Antibody Fv against a Divergent PAP2 family protein: mutation trials at the interface

A single glutamate stands out in the patch of target that this binder covers, because it is the only acidic side chain there. Around it lie mostly greasy and aromatic residues, a few asparagines and some exposed backbone. The target is a Divergent PAP2 family protein from Euryarchaeota, and the sequence used may be one domain of it. The binder is an antibody Fv, a heavy-chain and a light-chain variable domain.

Target sequence: MSLITNIINFFYNPIIFPTLIAYFASVFGKIIHESINKRHLVIQVAIQDGGMPSSHTATVIGLSTAIFLHEGMSTVFWVSLVFAFVVMKDATGIRWETGQQAKVINHILKKLRMGKVVDEELKELLGHTEAQVVGGFIFGVVFSYLAHNAFFG

Starting design: VH: EVQLVESGGGLVQPGGSLRLSCAASGFDFGKTKIHWVRQAPGKGLEWVASITPVTGLTSYADSVKGRFTISADTSKNTAYLQMNSLRAEDTAVYYCARQPLYSEKHFGPPRYLDYWGQGTLVTVSS VL: DIQMTQSPSSLSASVGDRVTITCRASQSILYLLAWYQQKPGKAPKLLIYSADTLESGVPSRFSGSRSGTDFTLTISSLQPEDFATYYCQQGFMAPWTFGQGTKVEIK

The two are predicted to dock like this:
Amino acid sequence: MSLITNIINFFYNPIIFPTLIAYFASVFGKIIHESINKRHLVIQVAIQDGGMPSSHTATVIGLSTAIFLHEGMSTVFWVSLVFAFVVMKDATGIRWETGQQAKVINHILKKLRMGKVVDEELKELLGHTEAQVVGGFIFGVVFSYLAHNAFFG
Amino acid sequence: EVQLVESGGGLVQPGGSLRLSCAASGFDFGKTKIHWVRQAPGKGLEWVASITPVTGLTSYADSVKGRFTISADTSKNTAYLQMNSLRAEDTAVYYCARQPLYSEKHFGPPRYLDYWGQGTLVTVSS
Amino acid sequence: DIQMTQSPSSLSASVGDRVTITCRASQSILYLLAWYQQKPGKAPKLLIYSADTLESGVPSRFSGSRSGTDFTLTISSLQPEDFATYYCQQGFMAPWTFGQGTKVEIK
């Protein structure tokens, strides 16, 4: 088979393609959610950590969903599901706490007028709330399922 | 040897019911998707339904939705097509065919039907 | 649904002739087209998959090609055993659809 055909088969398959759809759907959902909240278009959230829904959660759950729909409860499915839970735990754990600490530190720096001495603000948009992870879970399942049924079902 | 053997065809009156079976052997039934494809006398091929036995996920052609039900029993390596509310236009030879979930020959799953059964004739007539 | 249109509906040719059958998809289906051969009273048999790749045991006189959404099955030197009906099938997305068929008759 040609190289081009192999590249197409790599991306257009029942595992990878629904996962990509779930990821891009979650990114689009983040843009919409933040744009509504800030009453203007906020496209930069697409590449930022954090926001609603969690794109990391959507991706790993989308992957587990695609594997399940294609081949059932295989060893690879269980491995992907365990990996997904670790990703979800990390999103609400230390990454979230780092973002909260940055908010407090930036606030203290501003209140003490130390912003002139410290030229950098800490990145506050890190990690996810549990609600954002649940949103990512839903996006992952729904859009991976829809993509699978539309293209591979 | 890979085999798919259809059975259960016959003559039935309009509005009647019939259940087709597709007995599989010589391959891992749980690593395949099973399709039913029909062919009316003197006509071309029409896809009818498919099932992934390991997940139970099914898909149906619009012409048979609500009337036909595909199912599978992995313990018996058999797929079934329950046909209800049969019409004259359902008269056809019904083939079962397999689609492996993975290919040994190329990247990605097969997007084709590599083995077909011999078919079983269903005639819907008064 | 993706429509698959075959032409011609039938053709007659002599042993040794080059025969060409065309299948057009109503939208892009990438390379995801299969060709089947069906002899009278028999089940279809896979000939070609992924537009141009021969299934094991298929004679080399059969070949497939793609140009955009137009797919071609070619029999370079028709043999008496090639008397059959040929179908194309798109495997790009559900529901899978077949062309209406091309009957090849030997003169």

Residues are numbered sequentially along each chain as shown, not by an antibody scheme. Every structure and every verdict on binding on this page comes out of a model; none has been measured.

The glutamate is target E71, at the end of a helix that also carries F68, L69 and H70. In the starting design, heavy-chain CDR-H2 and CDR-H3 cover this stretch: T55 and L57 pack on L69, V54 on E71 and G72, L101 on H70 and E71, and Y102 packs on H70 and E71 and hydrogen-bonds to E71. Heavy-chain F107 sits against target N9, while light-chain L32 and F92 pack on target Y12. The target's last residues, F151 to G153, lie between the two chains' contacts, with heavy-chain K33 hydrogen-bonding to the backbone of F152. Each trial below changes the working design, meaning the best design so far, and is compared with it.

Trial 1 is light-chain S50Q. S50 is in CDR-L2 and makes only a glancing contact with target M1. With S50Q, predicted binding holds steady, and the working design stays as it was. Q50 grazes target T5 and N9 instead. The longer side chain reaches different neighbors but settles firmly on none, which probably explains the small effect.

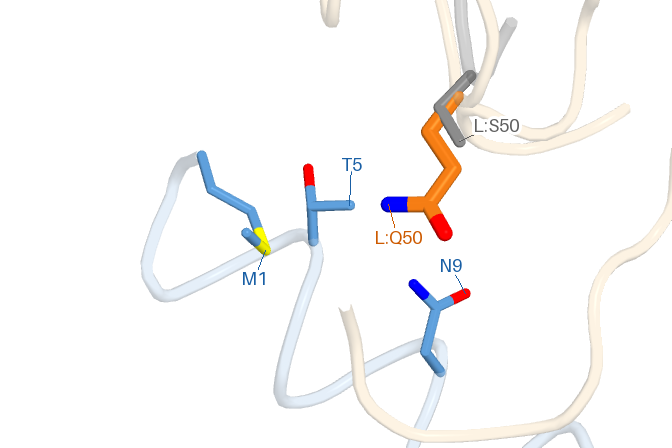
Close-up of light-chain S50Q near target M1, T5 and N9, with the old side chain in gray, the new one in orange and the target's residues in blue. In every panel, a dashed line is a polar contact in that particular model; the text follows the consensus of the predictions, so the two can differ.

Trial 2 is light-chain Y31K + T53V + F92I. Y31, in CDR-L1, lightly touches target I4, T5 and I8; T53, in CDR-L2, brushes M1; F92, in CDR-L3, packs on Y12 and hydrogen-bonds to it through its own backbone. Curator note — with Y31K + T53V + F92I in place, the binder plausibly binds the target far worse, by the model's reckoning. The mutations are dropped. The model no longer settles on a reliable placement, so there are no new contacts to read. Losing the aromatic ring of F92 beside Y12 may contribute, but the three mutations cannot be separated.

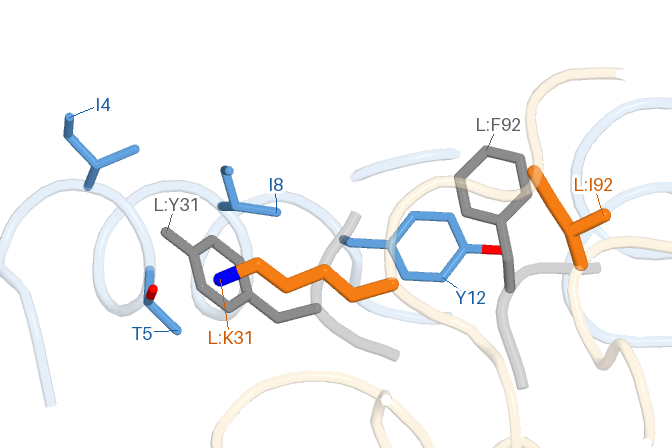
Close-up of light-chain F92I and Y31K near target I4, T5, I8 and Y12.

Trial 3 is heavy-chain L57V + L101S with light-chain Y31R. L57, in CDR-H2, packs on target L69. L101, in CDR-H3, packs on H70 and E71 and makes a backbone hydrogen bond to H70. Y31 has the same light contacts as before. The L57V + L101S + Y31R change hurts predicted binding badly, and the working design is unchanged. With the binder's position now uncertain, no replacement contacts can be described. L101S swaps a greasy side chain for a small polar one, a plausible part of the loss, though its partners may share the blame.

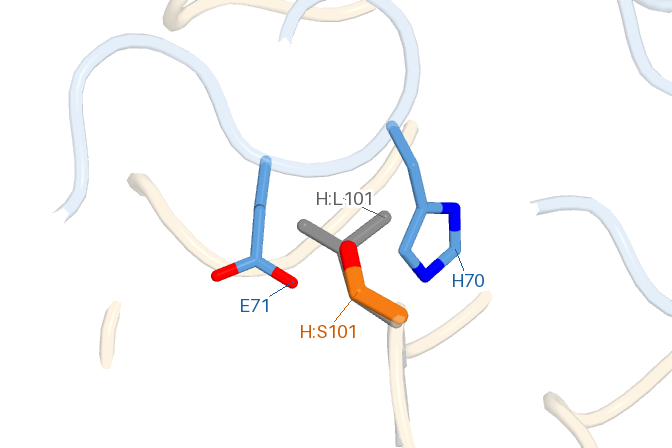
Close-up of heavy-chain L101S near target H70 and E71.

Trial 4 is heavy-chain Y102Q with light-chain F92R. Y102, in CDR-H3, packs on target H70 and E71 and hydrogen-bonds to E71; F92 is the light-chain residue packed on Y12. Under Y102Q + F92R, the predicted affinity of this binder moves sharply downward. Neither mutation is kept, and the model offers no trustworthy arrangement of the new side chains. F92R puts a positive charge where an aromatic ring had packed, which may be costly, but the pair does not show which mutation matters more.

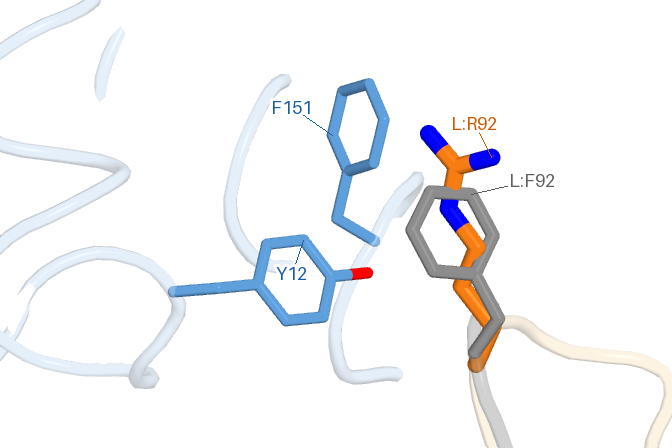
Close-up of light-chain F92R near target Y12 and F151.

Trial 5 is light-chain Y31I, alone. Y31 still makes only light contact with target I4, T5 and I8. With Y31I, binding is predicted to hold steady, so the working design keeps Y31. I31 packs on T5 and I8, a somewhat firmer contact than the tyrosine had. A greasy side chain seems compatible with I8, though the added packing brings no predicted gain.

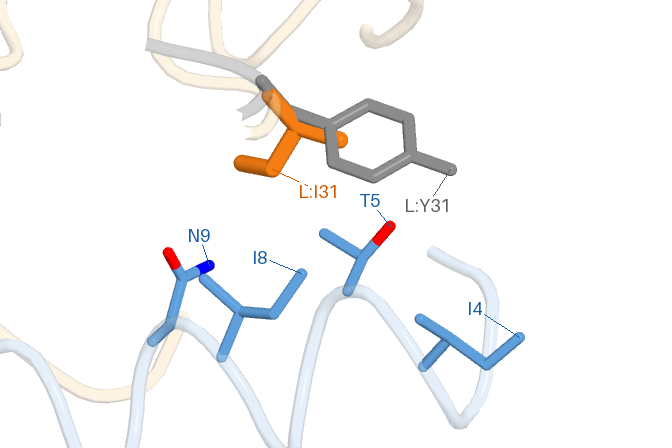
Close-up of light-chain Y31I near target I4, T5, I8 and N9.

Trial 6 is heavy-chain V54Q + L101T + F107Y. V54, in CDR-H2, packs on target E71 and G72. L101 packs on H70 and E71, with its backbone bonded to H70. F107, in CDR-H3, packs on N9 and makes a backbone hydrogen bond to it. Curator note — with V54Q + L101T + F107Y in place, the binder plausibly binds the target much worse, according to the prediction. The working design does not change. The computed complex is too uncertain to show what the new residues touch. All three mutations make greasy positions more polar, which may be the common problem, but none is tested alone.

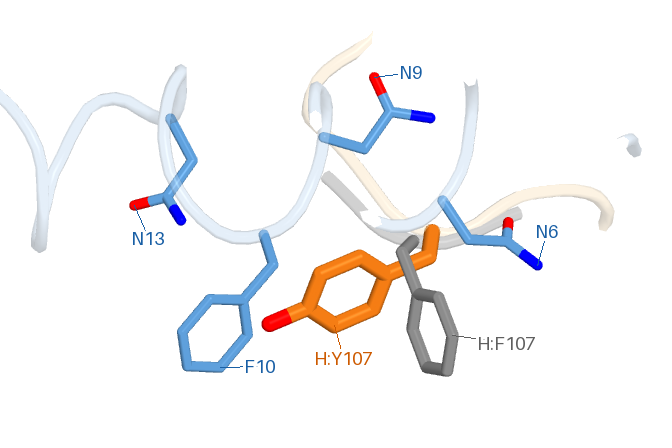
Close-up of heavy-chain F107Y near target N6, N9, F10 and N13.

Trial 7 is heavy-chain F107Y with light-chain D52S + F92L. F107 has the N9 contacts just described, and F92 has its packing and backbone hydrogen bond at Y12. D52, in CDR-L2, has no lasting contact with the target. The F107Y + D52S + F92L change is strongly harmful to binding in the prediction, and all three mutations are set aside. Again the model cannot place the binder with confidence. F92L keeps a greasy side chain but loses the ring, so a need for aromaticity beside Y12 is a reasonable suspicion; F107Y remains an equally open one.

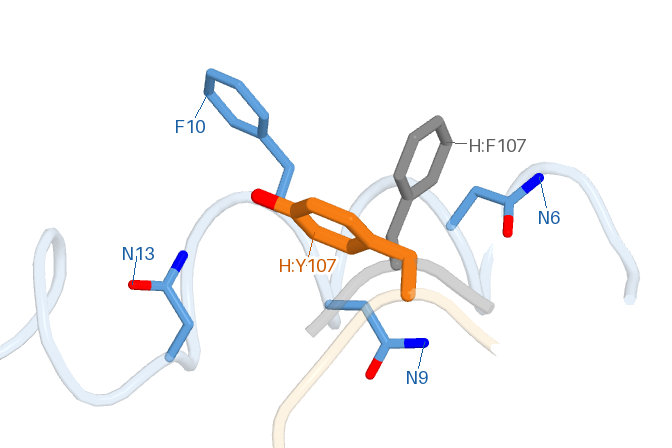
Close-up of heavy-chain F107Y near target N6, N9, F10 and N13.

Trial 8 is heavy-chain T52E + Y102N + F107N. T52, in CDR-H2, just grazes target H70. Y102 packs on H70 and E71 and hydrogen-bonds to E71, while F107 packs on N9 and bonds to it through its backbone. Under T52E + Y102N + F107N, the affinity of this binder is expected to move far downward. The working design stands, and no dependable new contacts emerge. T52E brings a negative charge close to the stretch that holds E71, so repulsion is one possible cause, not separable from the loss of two aromatic rings.

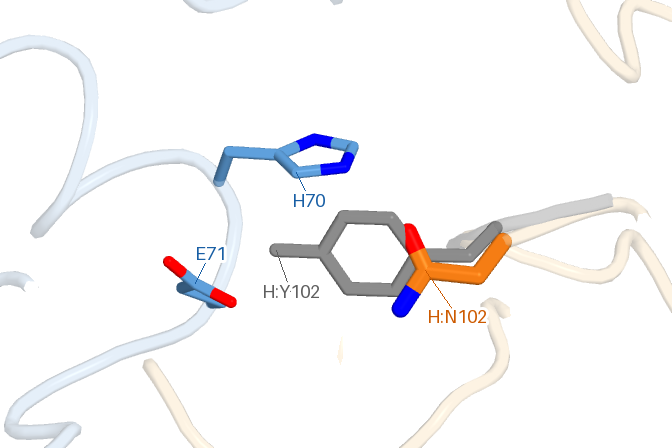
Close-up of heavy-chain Y102N near target H70 and E71, with the variant laid onto the earlier design's pose.

Trial 9 is heavy-chain S59L with light-chain D52R + T53N. S59, in CDR-H2, touches target G153 only in passing, D52 has no steady contact, and T53 brushes M1. With S59L + D52R + T53N, predicted binding weakens, and the mutations are not carried forward. The model gives no clear position for the new side chains. The old contacts were slight at all three positions, so they do not explain the loss.

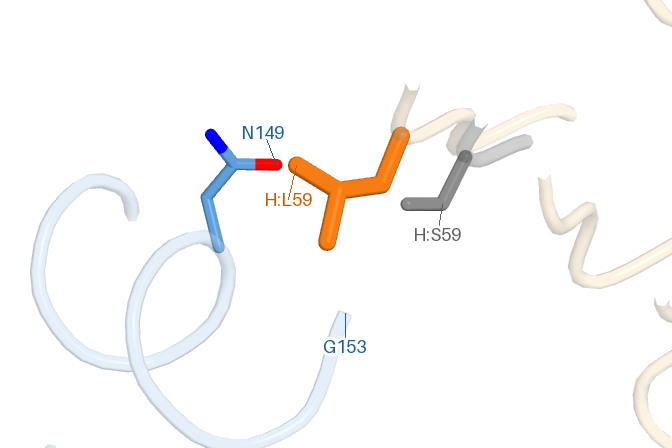
Close-up of heavy-chain S59L near target N149 and G153.

Trial 10 is heavy-chain T55S. T55 is in CDR-H2 and packs on target L69. Curator note — with T55S in place, the binder plausibly binds the target better, as modelled. S55 joins the working design. It packs on F68 and L69, and its side chain hydrogen-bonds to the backbone of L69. Nearby, heavy-chain L57 now also packs on Y145. Serine is smaller than threonine, which may let this loop sit closer to the helix.

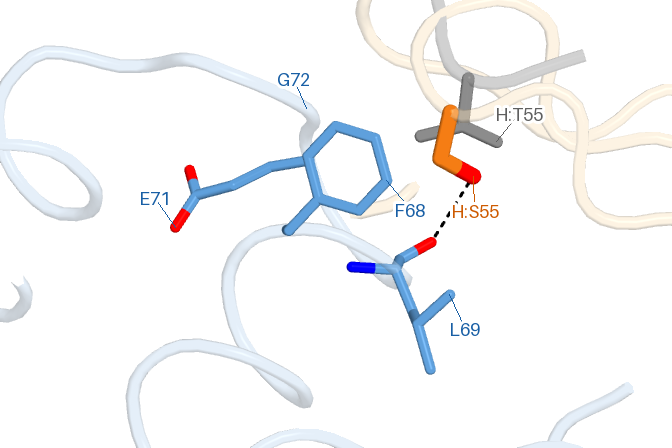
Close-up of heavy-chain T55S near target F68, L69, E71 and G72.

Trial 11 is heavy-chain L57Y + R111Q with light-chain Y31F. In the working design L57 packs on target L69 and Y145. R111, in CDR-H3, packs on F152, and its side chain hydrogen-bonds to the backbone of F151. Y31 packs on I8. The L57Y + R111Q + Y31F change helps binding, the model predicts, and all three mutations are carried forward. Y57 packs on L69, Y145, H148, N149 and G153 and hydrogen-bonds to N149. Q111 keeps the hydrogen bond to the F151 backbone but not the packing on F152, and F31 packs on T5, I8 and N9. Heavy-chain P109 gains packing on Y12, while F107 loses its backbone hydrogen bond to N9. The larger, aromatic Y57 gains the most contact and is a likely contributor, but the trial does not isolate it.

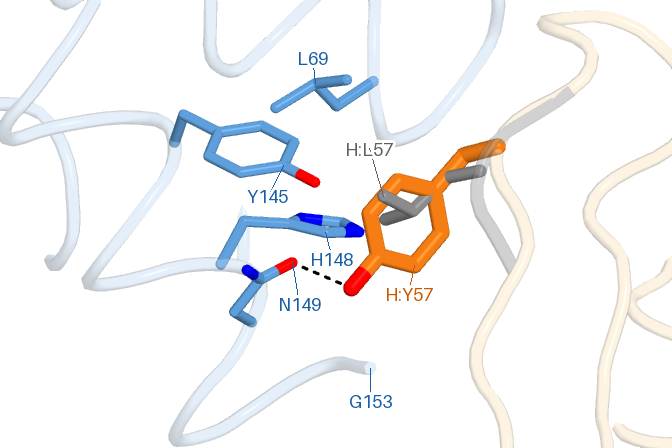
Close-up of heavy-chain L57Y near target L69, Y145, H148, N149 and G153.

Trial 12 is light-chain L32Y. L32, in CDR-L1, packs on target Y12. Under L32Y, the predicted affinity of this binder does not move, and L32 stays in the working design. Y32 still packs on Y12 and adds a hydrogen bond to N9. Elsewhere, heavy-chain H106 packs on M1, F107 regains its backbone hydrogen bond to N9, and light-chain A94 packs on G153. Against that, heavy-chain P109 leaves Y12, Q111 loses its hydrogen bond to the F151 backbone, and light-chain F92 no longer packs on F151. The gains and losses may roughly cancel.

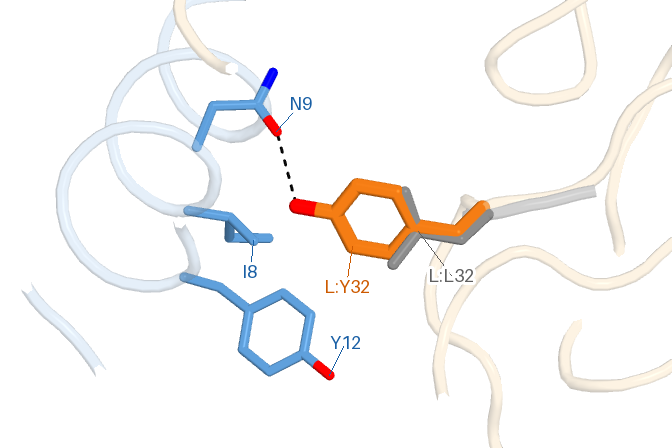
Close-up of light-chain L32Y near target I8, N9 and Y12.

Trial 13 is light-chain L32Y + A94T. L32 packs on target Y12, and A94, in CDR-L3, shares a backbone-to-backbone hydrogen bond with A150. With L32Y + A94T, binding is predicted to improve, and both mutations enter the working design. Y32 again packs on Y12 and hydrogen-bonds to N9. T94 keeps the A150 bond, packs on G153, and uses its side chain to hydrogen-bond to the backbone of N149 and G153. Heavy-chain H106 also packs on M1, and F107 on N6. Since L32Y alone is predicted neutral, the gain appears to depend on A94T, probably through its added polar group; A94T without Y32 is untested.

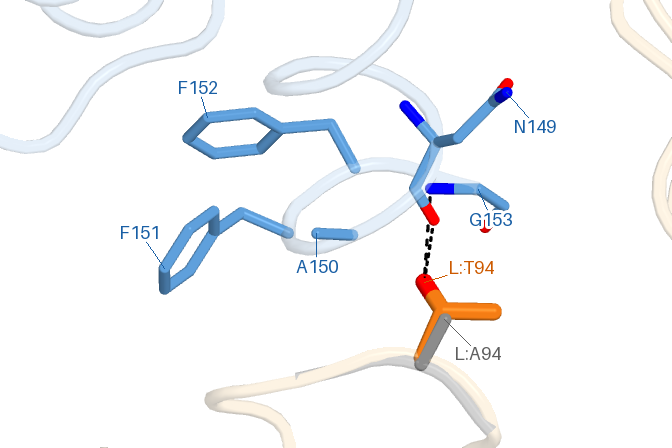
Close-up of light-chain A94T near target N149, A150, F151, F152 and G153.

Trial 14 is heavy-chain G30L + K105D. G30, in CDR-H1, and K105, in CDR-H3, both lack steady contact with the target. Curator note — with G30L + K105D in place, the binder plausibly binds the target the same, in the model's estimate. The working design keeps G30 and K105. L30 and D105 find no steady contact either, and the only gain is heavy-chain V54 packing on G72. Even the reversal of charge at 105 appears to matter little, likely because nothing on the target is near enough to feel it strongly.

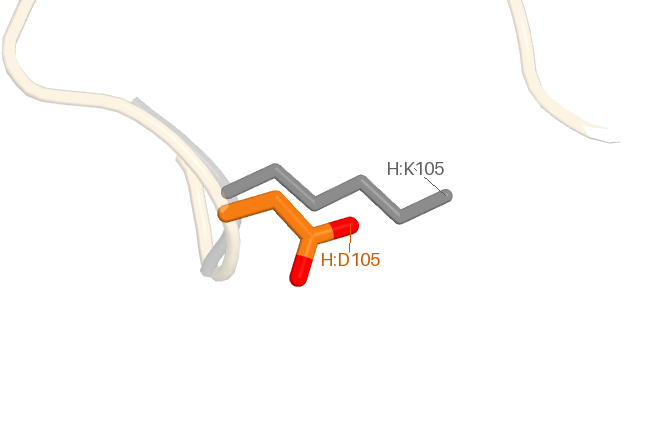
Close-up of heavy-chain K105D, where no target residue is close enough to be drawn.

Trial 15 is heavy-chain Y102R. Y102 now packs on target H70 and hydrogen-bonds to E71. The Y102R change is neutral for predicted binding, and Y102 is retained. R102 makes no steady contact with the target, and H106 loses its packing on M1. Opposite charges might be expected to draw arginine to E71, but the model shows no lasting pairing. The contacts do not explain why losing the tyrosine's interactions costs so little.

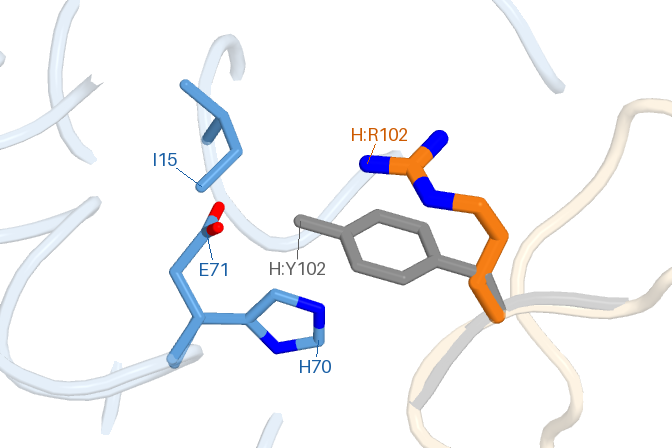
Close-up of heavy-chain Y102R near target I15, H70 and E71.

The best design overall is the one reached in trial 13. It carries heavy-chain T55S + L57Y + R111Q and light-chain Y31F + L32Y + A94T, and is predicted to bind far better than the starting design, with moderate confidence in its modelled interface.

Final design: VH: EVQLVESGGGLVQPGGSLRLSCAASGFDFGKTKIHWVRQAPGKGLEWVASITPVSGYTSYADSVKGRFTISADTSKNTAYLQMNSLRAEDTAVYYCARQPLYSEKHFGPPQYLDYWGQGTLVTVSS VL: DIQMTQSPSSLSASVGDRVTITCRASQSILFYLAWYQQKPGKAPKLLIYSADTLESGVPSRFSGSRSGTDFTLTISSLQPEDFATYYCQQGFMTPWTFGQGTKVEIK

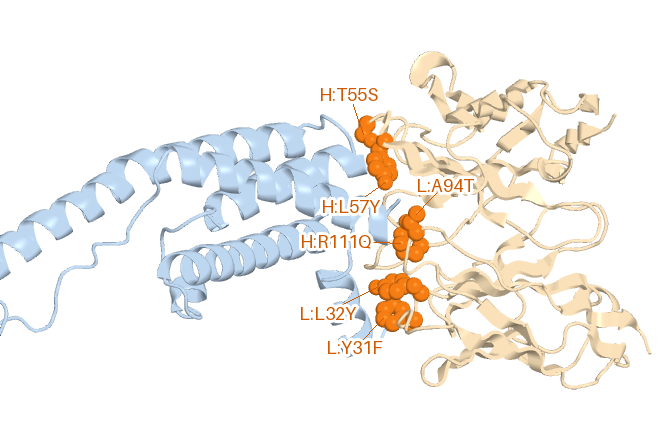
The whole final complex, with the target in pale blue, the binder in pale orange and the side chains that differ from the start as orange spheres.

What this target wants, as far as the predictions show, is a snug heavy-chain CDR-H2 over the helix around L69 and the target's last residues. At heavy-chain 55 they favor a small hydroxyl side chain, with serine ahead of threonine. At 57 they favor a large aromatic one that can also hydrogen-bond, although L57Y is only seen alongside other mutations. In CDR-H3, greasy L101 and aromatic F107 are the safer choices: every trial that replaces either is predicted far worse, but always with other changes. Y102 touches E71, yet its contact looks dispensable when changed alone.

On the light-chain, position 31 tolerates isoleucine and accepts phenylalanine in a favorable combination, while lysine and arginine appear only in combinations predicted far worse. Position 32 can be leucine or tyrosine. At 94, the predictions favor threonine, whose side chain can bond to exposed backbone near the target's end, at least with Y32 present. F92 is best left aromatic beside Y12, since isoleucine, leucine and arginine all appear in failing combinations, though never alone.

The predictions advise against adding charge or polarity to greasy contact positions, and against changing several contact residues at once. Positions without steady contact offer little to gain, but are not automatically safe: S59L + D52R + T53N is predicted to weaken binding even though the contacts it replaces are slight.